Student: The target is a cytosolic protein from Fictibacillus, possibly just one domain of it.

Target sequence: MFSKLQSLMNSQAETSEDHSNPLLRTHYFKGSKEAIIAYLAEIVKEDKNYRALGDSAERGEITFDILYPKKAFAVITAVTFQGRHTAVDINVTAESALPFQYAHCERMAVTIYQLLKEKFELIGTGLAENYQ

Starting antibody Fv: VH: EVQLQESGPSLVKPSQTLSLTCSVTGDPSPSNIWSWIRKFPGNKLEYMGYILGSGRTSYHPSLKSRISITRDTSKNQHYLQLSSVTTEDTATYYCANFKLDYWGEGTLVTVSA VL: DIVLTQSPATLSVTPGDSVSLSCRASQSVSKNLHWYQQKSHESPRLLIKYASERASGIPSRFSGSGSGTDFTLSINSVETEDFGMYFCQQWQGLVTTFGGGTKLEIK

Predicted starting complex, target first:
Amino acid sequence: MFSKLQSLMNSQAETSEDHSNPLLRTHYFKGSKEAIIAYLAEIVKEDKNYRALGDSAERGEITFDILYPKKAFAVITAVTFQGRHTAVDINVTAESALPFQYAHCERMAVTIYQLLKEKFELIGTGLAENYQ
Amino acid sequence: EVQLQESGPSLVKPSQTLSLTCSVTGDPSPSNIWSWIRKFPGNKLEYMGYILGSGRTSYHPSLKSRISITRDTSKNQHYLQLSSVTTEDTATYYCANFKLDYWGEGTLVTVSA
Amino acid sequence: DIVLTQSPATLSVTPGDSVSLSCRASQSVSKNLHWYQQKSHESPRLLIKYASERASGIPSRFSGSGSGTDFTLSINSVETEDFGMYFCQQWQGLVTTFGGGTKLEIK
Repeated sequence: MFSKLQSLMNSQAETSEDHSNPLLRTHYFKGSKEAIIAYLAEIVKEDKNYRALGDSAERGEITFDILYPKKAFAVITAVTFQGRHTAVDINVTAESALPFQYAHCERMAVTIYQLLKEKFELIGTGLAENYQ
Repeated sequence: EVQLQESGPSLVKPSQTLSLTCSVTGDPSPSNIWSWIRKFPGNKLEYMGYILGSGRTSYHPSLKSRISITRDTSKNQHYLQLSSVTTEDTATYYCANFKLDYWGEGTLVTVSA
Repeated sequence: DIVLTQSPATLSVTPGDSVSLSCRASQSVSKNLHWYQQKSHESPRLLIKYASERASGIPSRFSGSGSGTDFTLSINSVETEDFGMYFCQQWQGLVTTFGGGTKLEIK
């Protein structure tokens, strides 16, 4: 019985190339994975809404806690191709036992993409054939 | 509550591929990111890598040429393959969630000629 | 890789004693240092996250402190169920790594 209740409390949002929500399709930016991760690491360090967990610009990875408005954590991966374009994927996982956390996780993923758009040129999202 | 269980052969010969399955049962946690960790004789723990829901992976650099983590979401399973094993790969292998607050029971894999 | 050095390797105590376990990082990990307990034939159990935050369900006799490179796990009045291995873990660097462990054993 308690296991079924716990499953209703689990939620996450993860981006993908073919996500049914266009806002959660993989975003492609002009720039290197190193620049993207460094920018996110700076934001996470300076903004009290976040708490750093770990990052590697070389591996194209950053993880951090989201403390506001609701507790969650983000895992972000960046893969550079052709030396100048970087695919960015985001997973946001709720840290609440409360149900129905997907909308919060989704909003945080979209927020992270908006932060990147403030610094890097968005050149497309998933299902676009023109980026290669 | 989420439960994780490792399964697979307990004995593997050198140069073969070690293959393990992690089965996730019960209601899922808020995490859909799964990790593999191993504990060597002498109590040394090594984080091996993780897999996202999308199938994207991240591996410990020392294992990158030999490790593969995959998943089957329809079965609530994820898999570890470690190729070209040596006796130094003898360890207890654990699956866990990303933040390492839910762990499987562990399975001892011995690599011996 | 960030190396975590735990000391002592073994700590022999009587139930009721209070103890401190040390973890030293080769470079700063800020507060991104976590503690695990592993009893015989069991999986690791998260005790302390972010240097000082007790994980859910962890008794108040466990506490953590430190920042940067020097960290301490304290157990106030050790109980018989506390004997086992203790590991620190960092998640600041390129990959998460663990310390070599401290064995807490009965005297």

Tutor: All the structures here are computer models, and the effects on binding are predicted from them rather than measured.

Student: Numbering each chain sequentially, the first step combines heavy S29D and S31G with light Y50F and E53N. What happens?

Tutor: This is a far poorer predicted binder, with no reliable placement on the target. Originally, light Tyr50 hydrogen-bonds to target Asp65 and light Glu53 forms a salt bridge with target Arg51. Phenylalanine lacks the hydroxyl and asparagine the charge, which may matter, but four simultaneous swaps cannot be separated. The starting design remains the baseline.

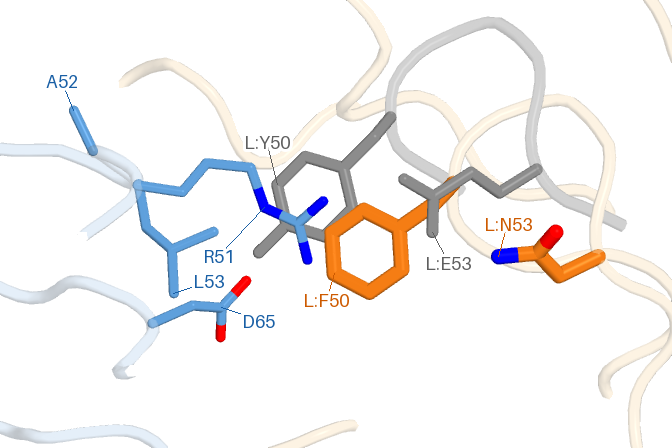
Light Y50F and E53N near target Arg51, Leu53 and Asp65, with old side chains gray, new ones orange and target residues blue. Each close-up shows one of several predicted models, with close polar atoms joined by dashes; the discussion ignores those that don't recur across predictions.

Student: What about heavy L52Q?

Tutor: The modelled interface improves. Leucine lay against target Val75, whereas glutamine hydrogen-bonds to target Asn91, suggesting that this spot rewards a polar partner. Heavy Arg56 and light Asn32 also gain bonds to the target backbone. This becomes the baseline.

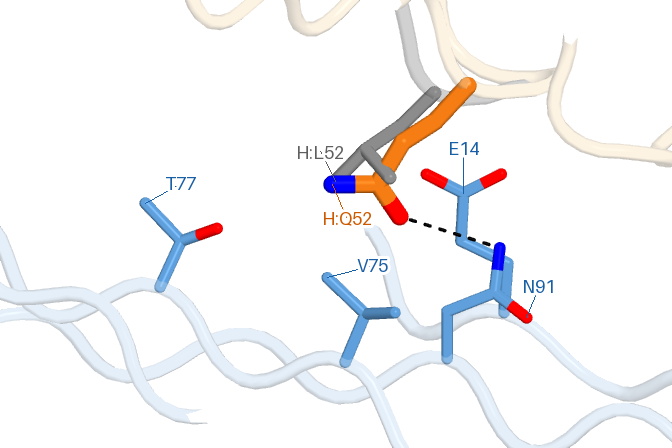
Heavy L52Q with target Glu14, Val75, Thr77 and Asn91.

Student: And light Y50G?

Tutor: It is predicted to diminish binding, so we keep tyrosine. Its ring rests against target Arg51 and Leu53 while its hydroxyl bonds to Asp65. Glycine has no side chain to do either job, which probably explains the loss.

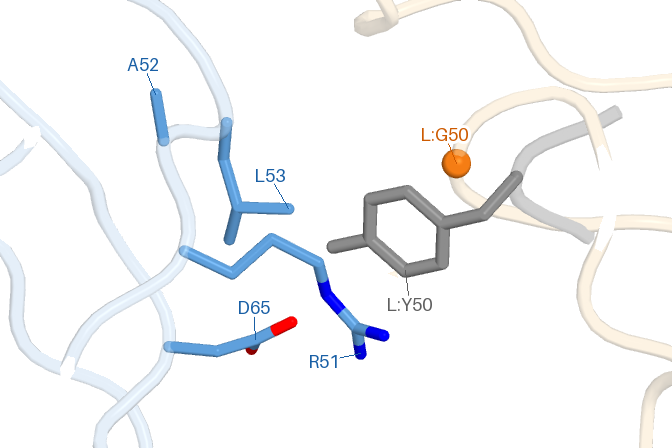
Light Y50G with target Arg51, Ala52, Leu53 and Asp65.

Student: How does heavy F98M fare?

Tutor: The swap is predicted to be deleterious. Phenylalanine covers target Thr63, Phe73 and Val75, while methionine misses Phe73. Both are hydrophobic, but a broad aromatic ring seems to suit this patch better than a thin, flexible chain. Phenylalanine stays.

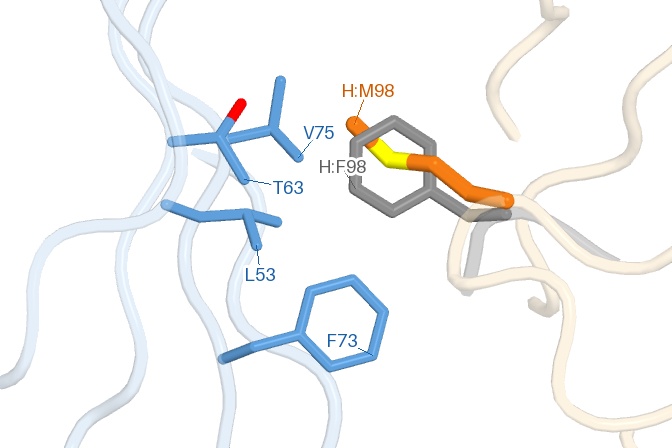
Heavy F98M with target Leu53, Thr63, Phe73 and Val75.

Student: Next is heavy S54H.

Tutor: The modelled interface deteriorates, and the swap is dropped. Histidine preserves serine's hydrogen bonds to target Glu14 and even reaches Ser16. However, heavy Gln52 switches its bond from target Asn91 to Thr77, so the extra bulk may disturb the loop's fit.

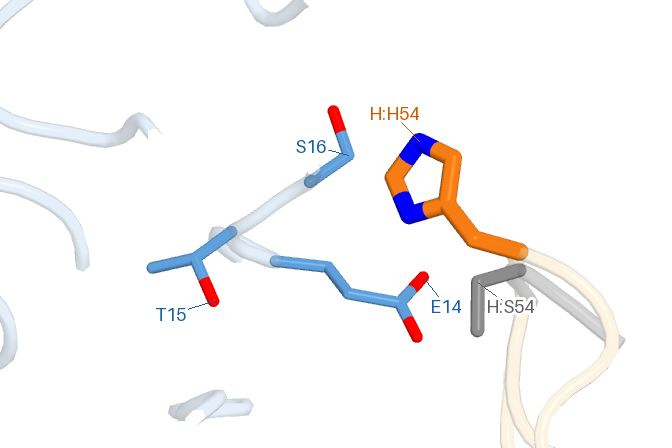
Heavy S54H with target Glu14, Thr15 and Ser16.

Student: Does heavy P28D change anything?

Tutor: It is predicted to be neutral. Proline only grazes target Asn10, and aspartate only grazes Ala97, so this position seems peripheral. The baseline is unchanged.

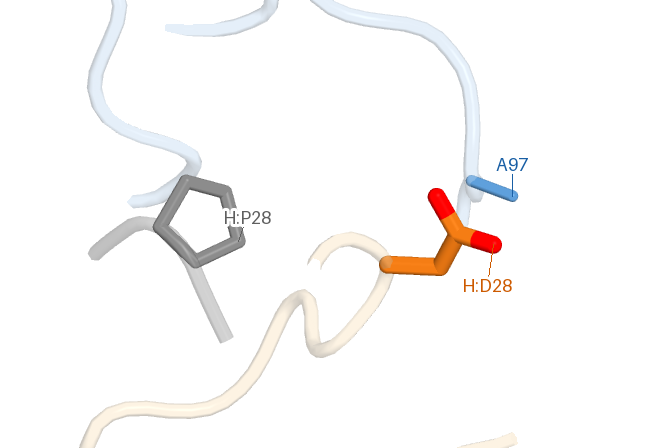
Heavy P28D near target Ala97, with the old binder superimposed on the new pose.

Student: Suppose we combine heavy S29L, S31L and Q52L with light Y50D.

Tutor: That is predicted to diminish binding sharply, and the model cannot settle on a placement. The leucines remove side chains that hydrogen-bond to the target: heavy Ser31 to Gln12, and heavy Gln52 to Asn91. Aspartate at light 50 would also put a negative charge near target Asp65. Any of these could contribute, and none is kept.

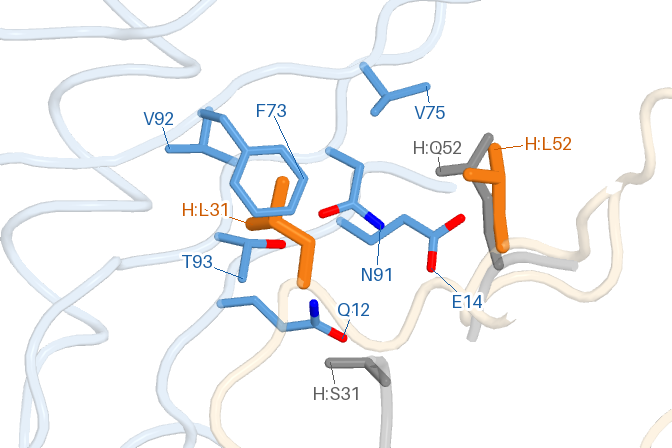
Heavy S31L and Q52L near target Gln12, Val75 and Asn91, with the variant superimposed on the earlier design's pose.

Student: What about heavy P30V and R56K with light Q92D and V95I?

Tutor: This is a better predicted binder and our new baseline. Light Gln92 made a backbone bond with target Asp55; aspartate instead engages target Arg59 through a salt bridge and a backbone hydrogen bond, while light Gly93 takes over at Asp55. Heavy Lys56 retains arginine's salt bridge with target Asp89, though it loses Glu14 and Thr15 in this model. Heavy 30 and light 95 make only glancing contact before and after. The new charge pair is a plausible reason, but the gain belongs to the group.

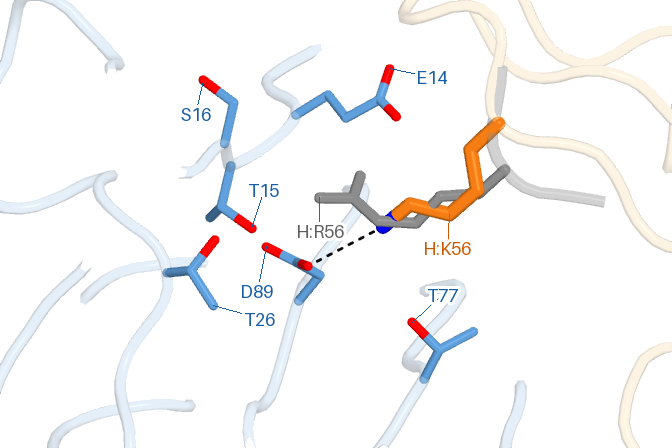
Heavy R56K with target Glu14, Thr15, Thr77 and Asp89.

Student: Now take light Y50L, E53Y, W91T and D92Y together.

Tutor: The combination is predicted to be strongly deleterious, leaving no trustworthy pose, and is discarded. It removes the acids paired with target Arg51 and Arg59, along with both aromatic rings lying against target Leu53. Their individual costs cannot be told apart.

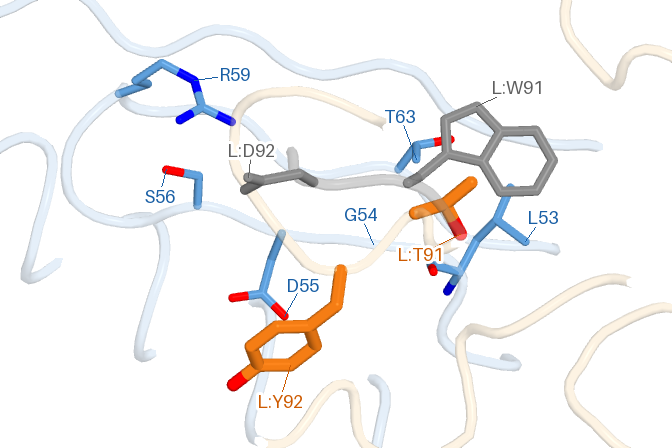
Light W91T and D92Y near target Leu53, Asp55 and Arg59, with the variant superimposed on the earlier design's pose.

Student: What does light L94W do?

Tutor: It gives a poorer predicted binder, so leucine stays. Leucine nestles against target Glu61, Thr63 and Val75, with its backbone bonded to Glu61. Tryptophan holds only Glu61, and neighboring light Gly93 loses its backbone bond with target Asp55. The larger ring probably fits the space badly.

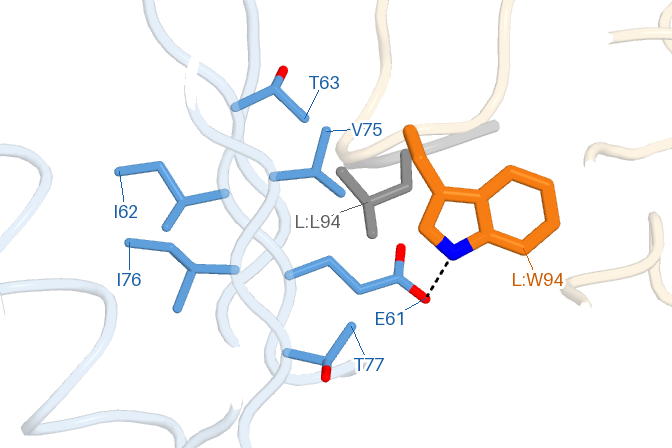
Light L94W with target Glu61, Thr63 and Val75.

Student: And heavy S58G?

Tutor: That is predicted to boost binding, and it joins the baseline. By now serine only brushes target Glu61, and glycine makes no consistent contact, so the contacts do not explain the gain.

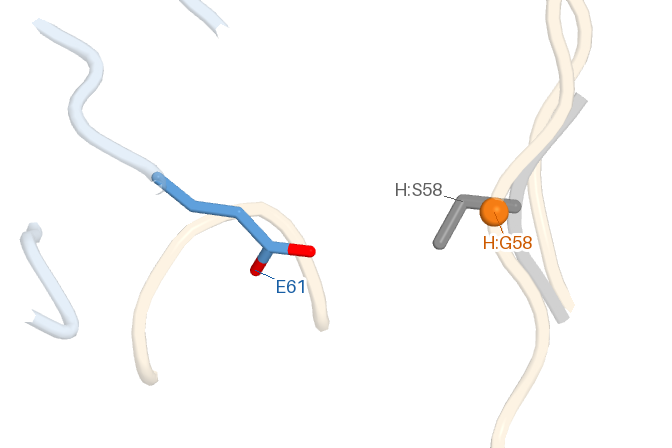
Heavy S58G beside target Glu61.

Student: How about heavy I33H?

Tutor: The modelled interface deteriorates badly, and isoleucine is retained. It sits against target Val75 and Asn91. Histidine hydrogen-bonds to Asn91 but gives up Val75, while heavy Gln52 loses its own bond to Asn91 and heavy Phe98 also leaves Val75. A polar ring here appears to compete with one neighbor and loosen the hydrophobic cluster.

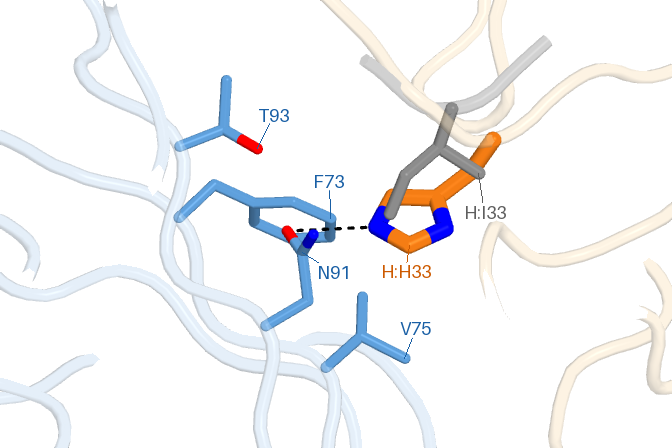
Heavy I33H with target Phe73, Val75, Asn91 and Thr93.

Student: What follows from heavy S31L and N32D with light D92W and G93L?

Tutor: A much poorer predicted binder, despite some new contacts. Heavy Asp32 adds a hydrogen bond to target Gln12, which asparagine already touched, and heavy Leu31 finds no lasting partner. Light Trp92 spreads over target Leu53, Gly54 and Asp55 but forfeits the Arg59 salt bridge. Light Leu93 leans on Arg59 and loses glycine's backbone bond with Asp55. Heavy Ile33 also slips off target Val75. No single swap can be blamed, and the baseline stands.

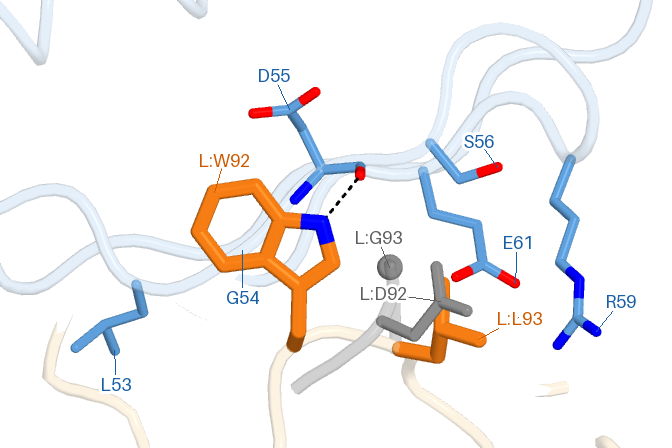
Light D92W and G93L with target Leu53, Gly54, Asp55 and Arg59.

Student: And heavy S29G?

Tutor: Predicted binding is essentially unchanged, so it is not adopted. Serine skims target Met9, Ser11, Gln12 and Ala94, and glycine skims Asn10. A salt bridge appears between light Asp1 and target Arg59, without evident benefit.

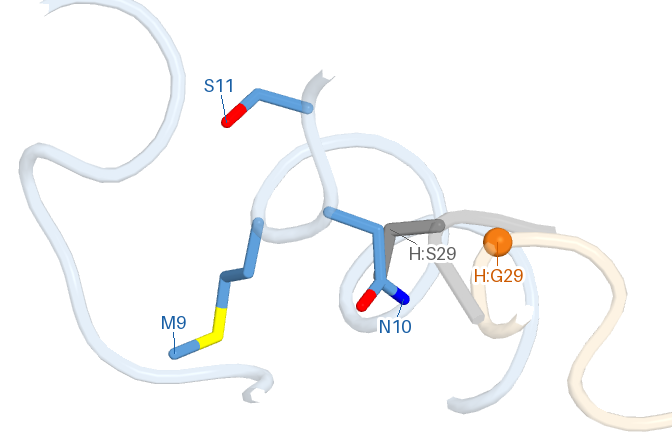
Heavy S29G with target Met9, Asn10 and Ser11.

Student: Which design comes out best overall?

Tutor: The one carrying heavy P30V, L52Q, R56K and S58G with light Q92D and V95I. It is a far better predicted binder than the start, and its interface is modelled with confidence.

Final sequence: VH: EVQLQESGPSLVKPSQTLSLTCSVTGDPSVSNIWSWIRKFPGNKLEYMGYIQGSGKTGYHPSLKSRISITRDTSKNQHYLQLSSVTTEDTATYYCANFKLDYWGEGTLVTVSA VL: DIVLTQSPATLSVTPGDSVSLSCRASQSVSKNLHWYQQKSHESPRLLIKYASERASGIPSRFSGSGSGTDFTLSINSVETEDFGMYFCQQWDGLITTFGGGTKLEIK

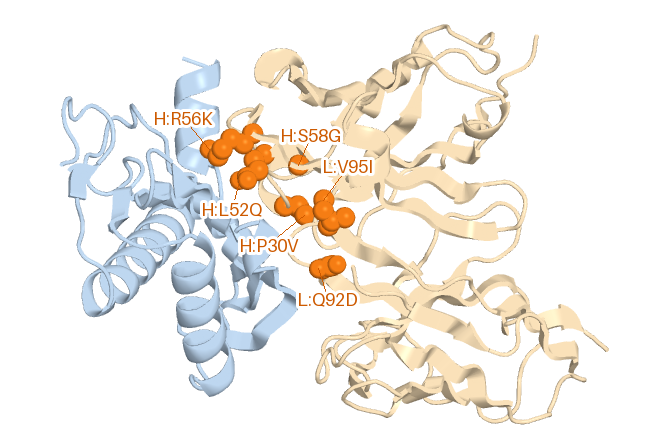
The final complex, with the target pale blue, the binder pale orange and side chains that differ from the start as orange spheres.

Student: So what does this target want from a binder?

Tutor: The predictions favor close hydrophobic cover of its strands around Thr63, Phe73 and Val75, supplied by aliphatic heavy Ile33 and light Leu94 and aromatic heavy Phe98. Light Tyr50 and Trp91 cover target Leu53, with the tyrosine also bonding to Asp65.

Around that center, they favor matched polar partners: heavy Gln52 for target Asn91, and small heavy Ser54 for Glu14. In the final model, heavy Lys56 pairs with target Glu14 and heavy Lys99 with Asp65 and Glu95, while acidic light Glu53 and Asp92 meet Arg51 and Arg59. Those charge pairs were never tested singly. Glycine is preferred to serine at heavy 58, and heavy 28 and 29 tolerate the single swaps tried.

The predictions argue against removing the rings at light 50 or heavy 98, putting histidine at heavy 33, or adding bulk at heavy 54 or light 94. An added contact seems to help little if it costs the neighbors theirs.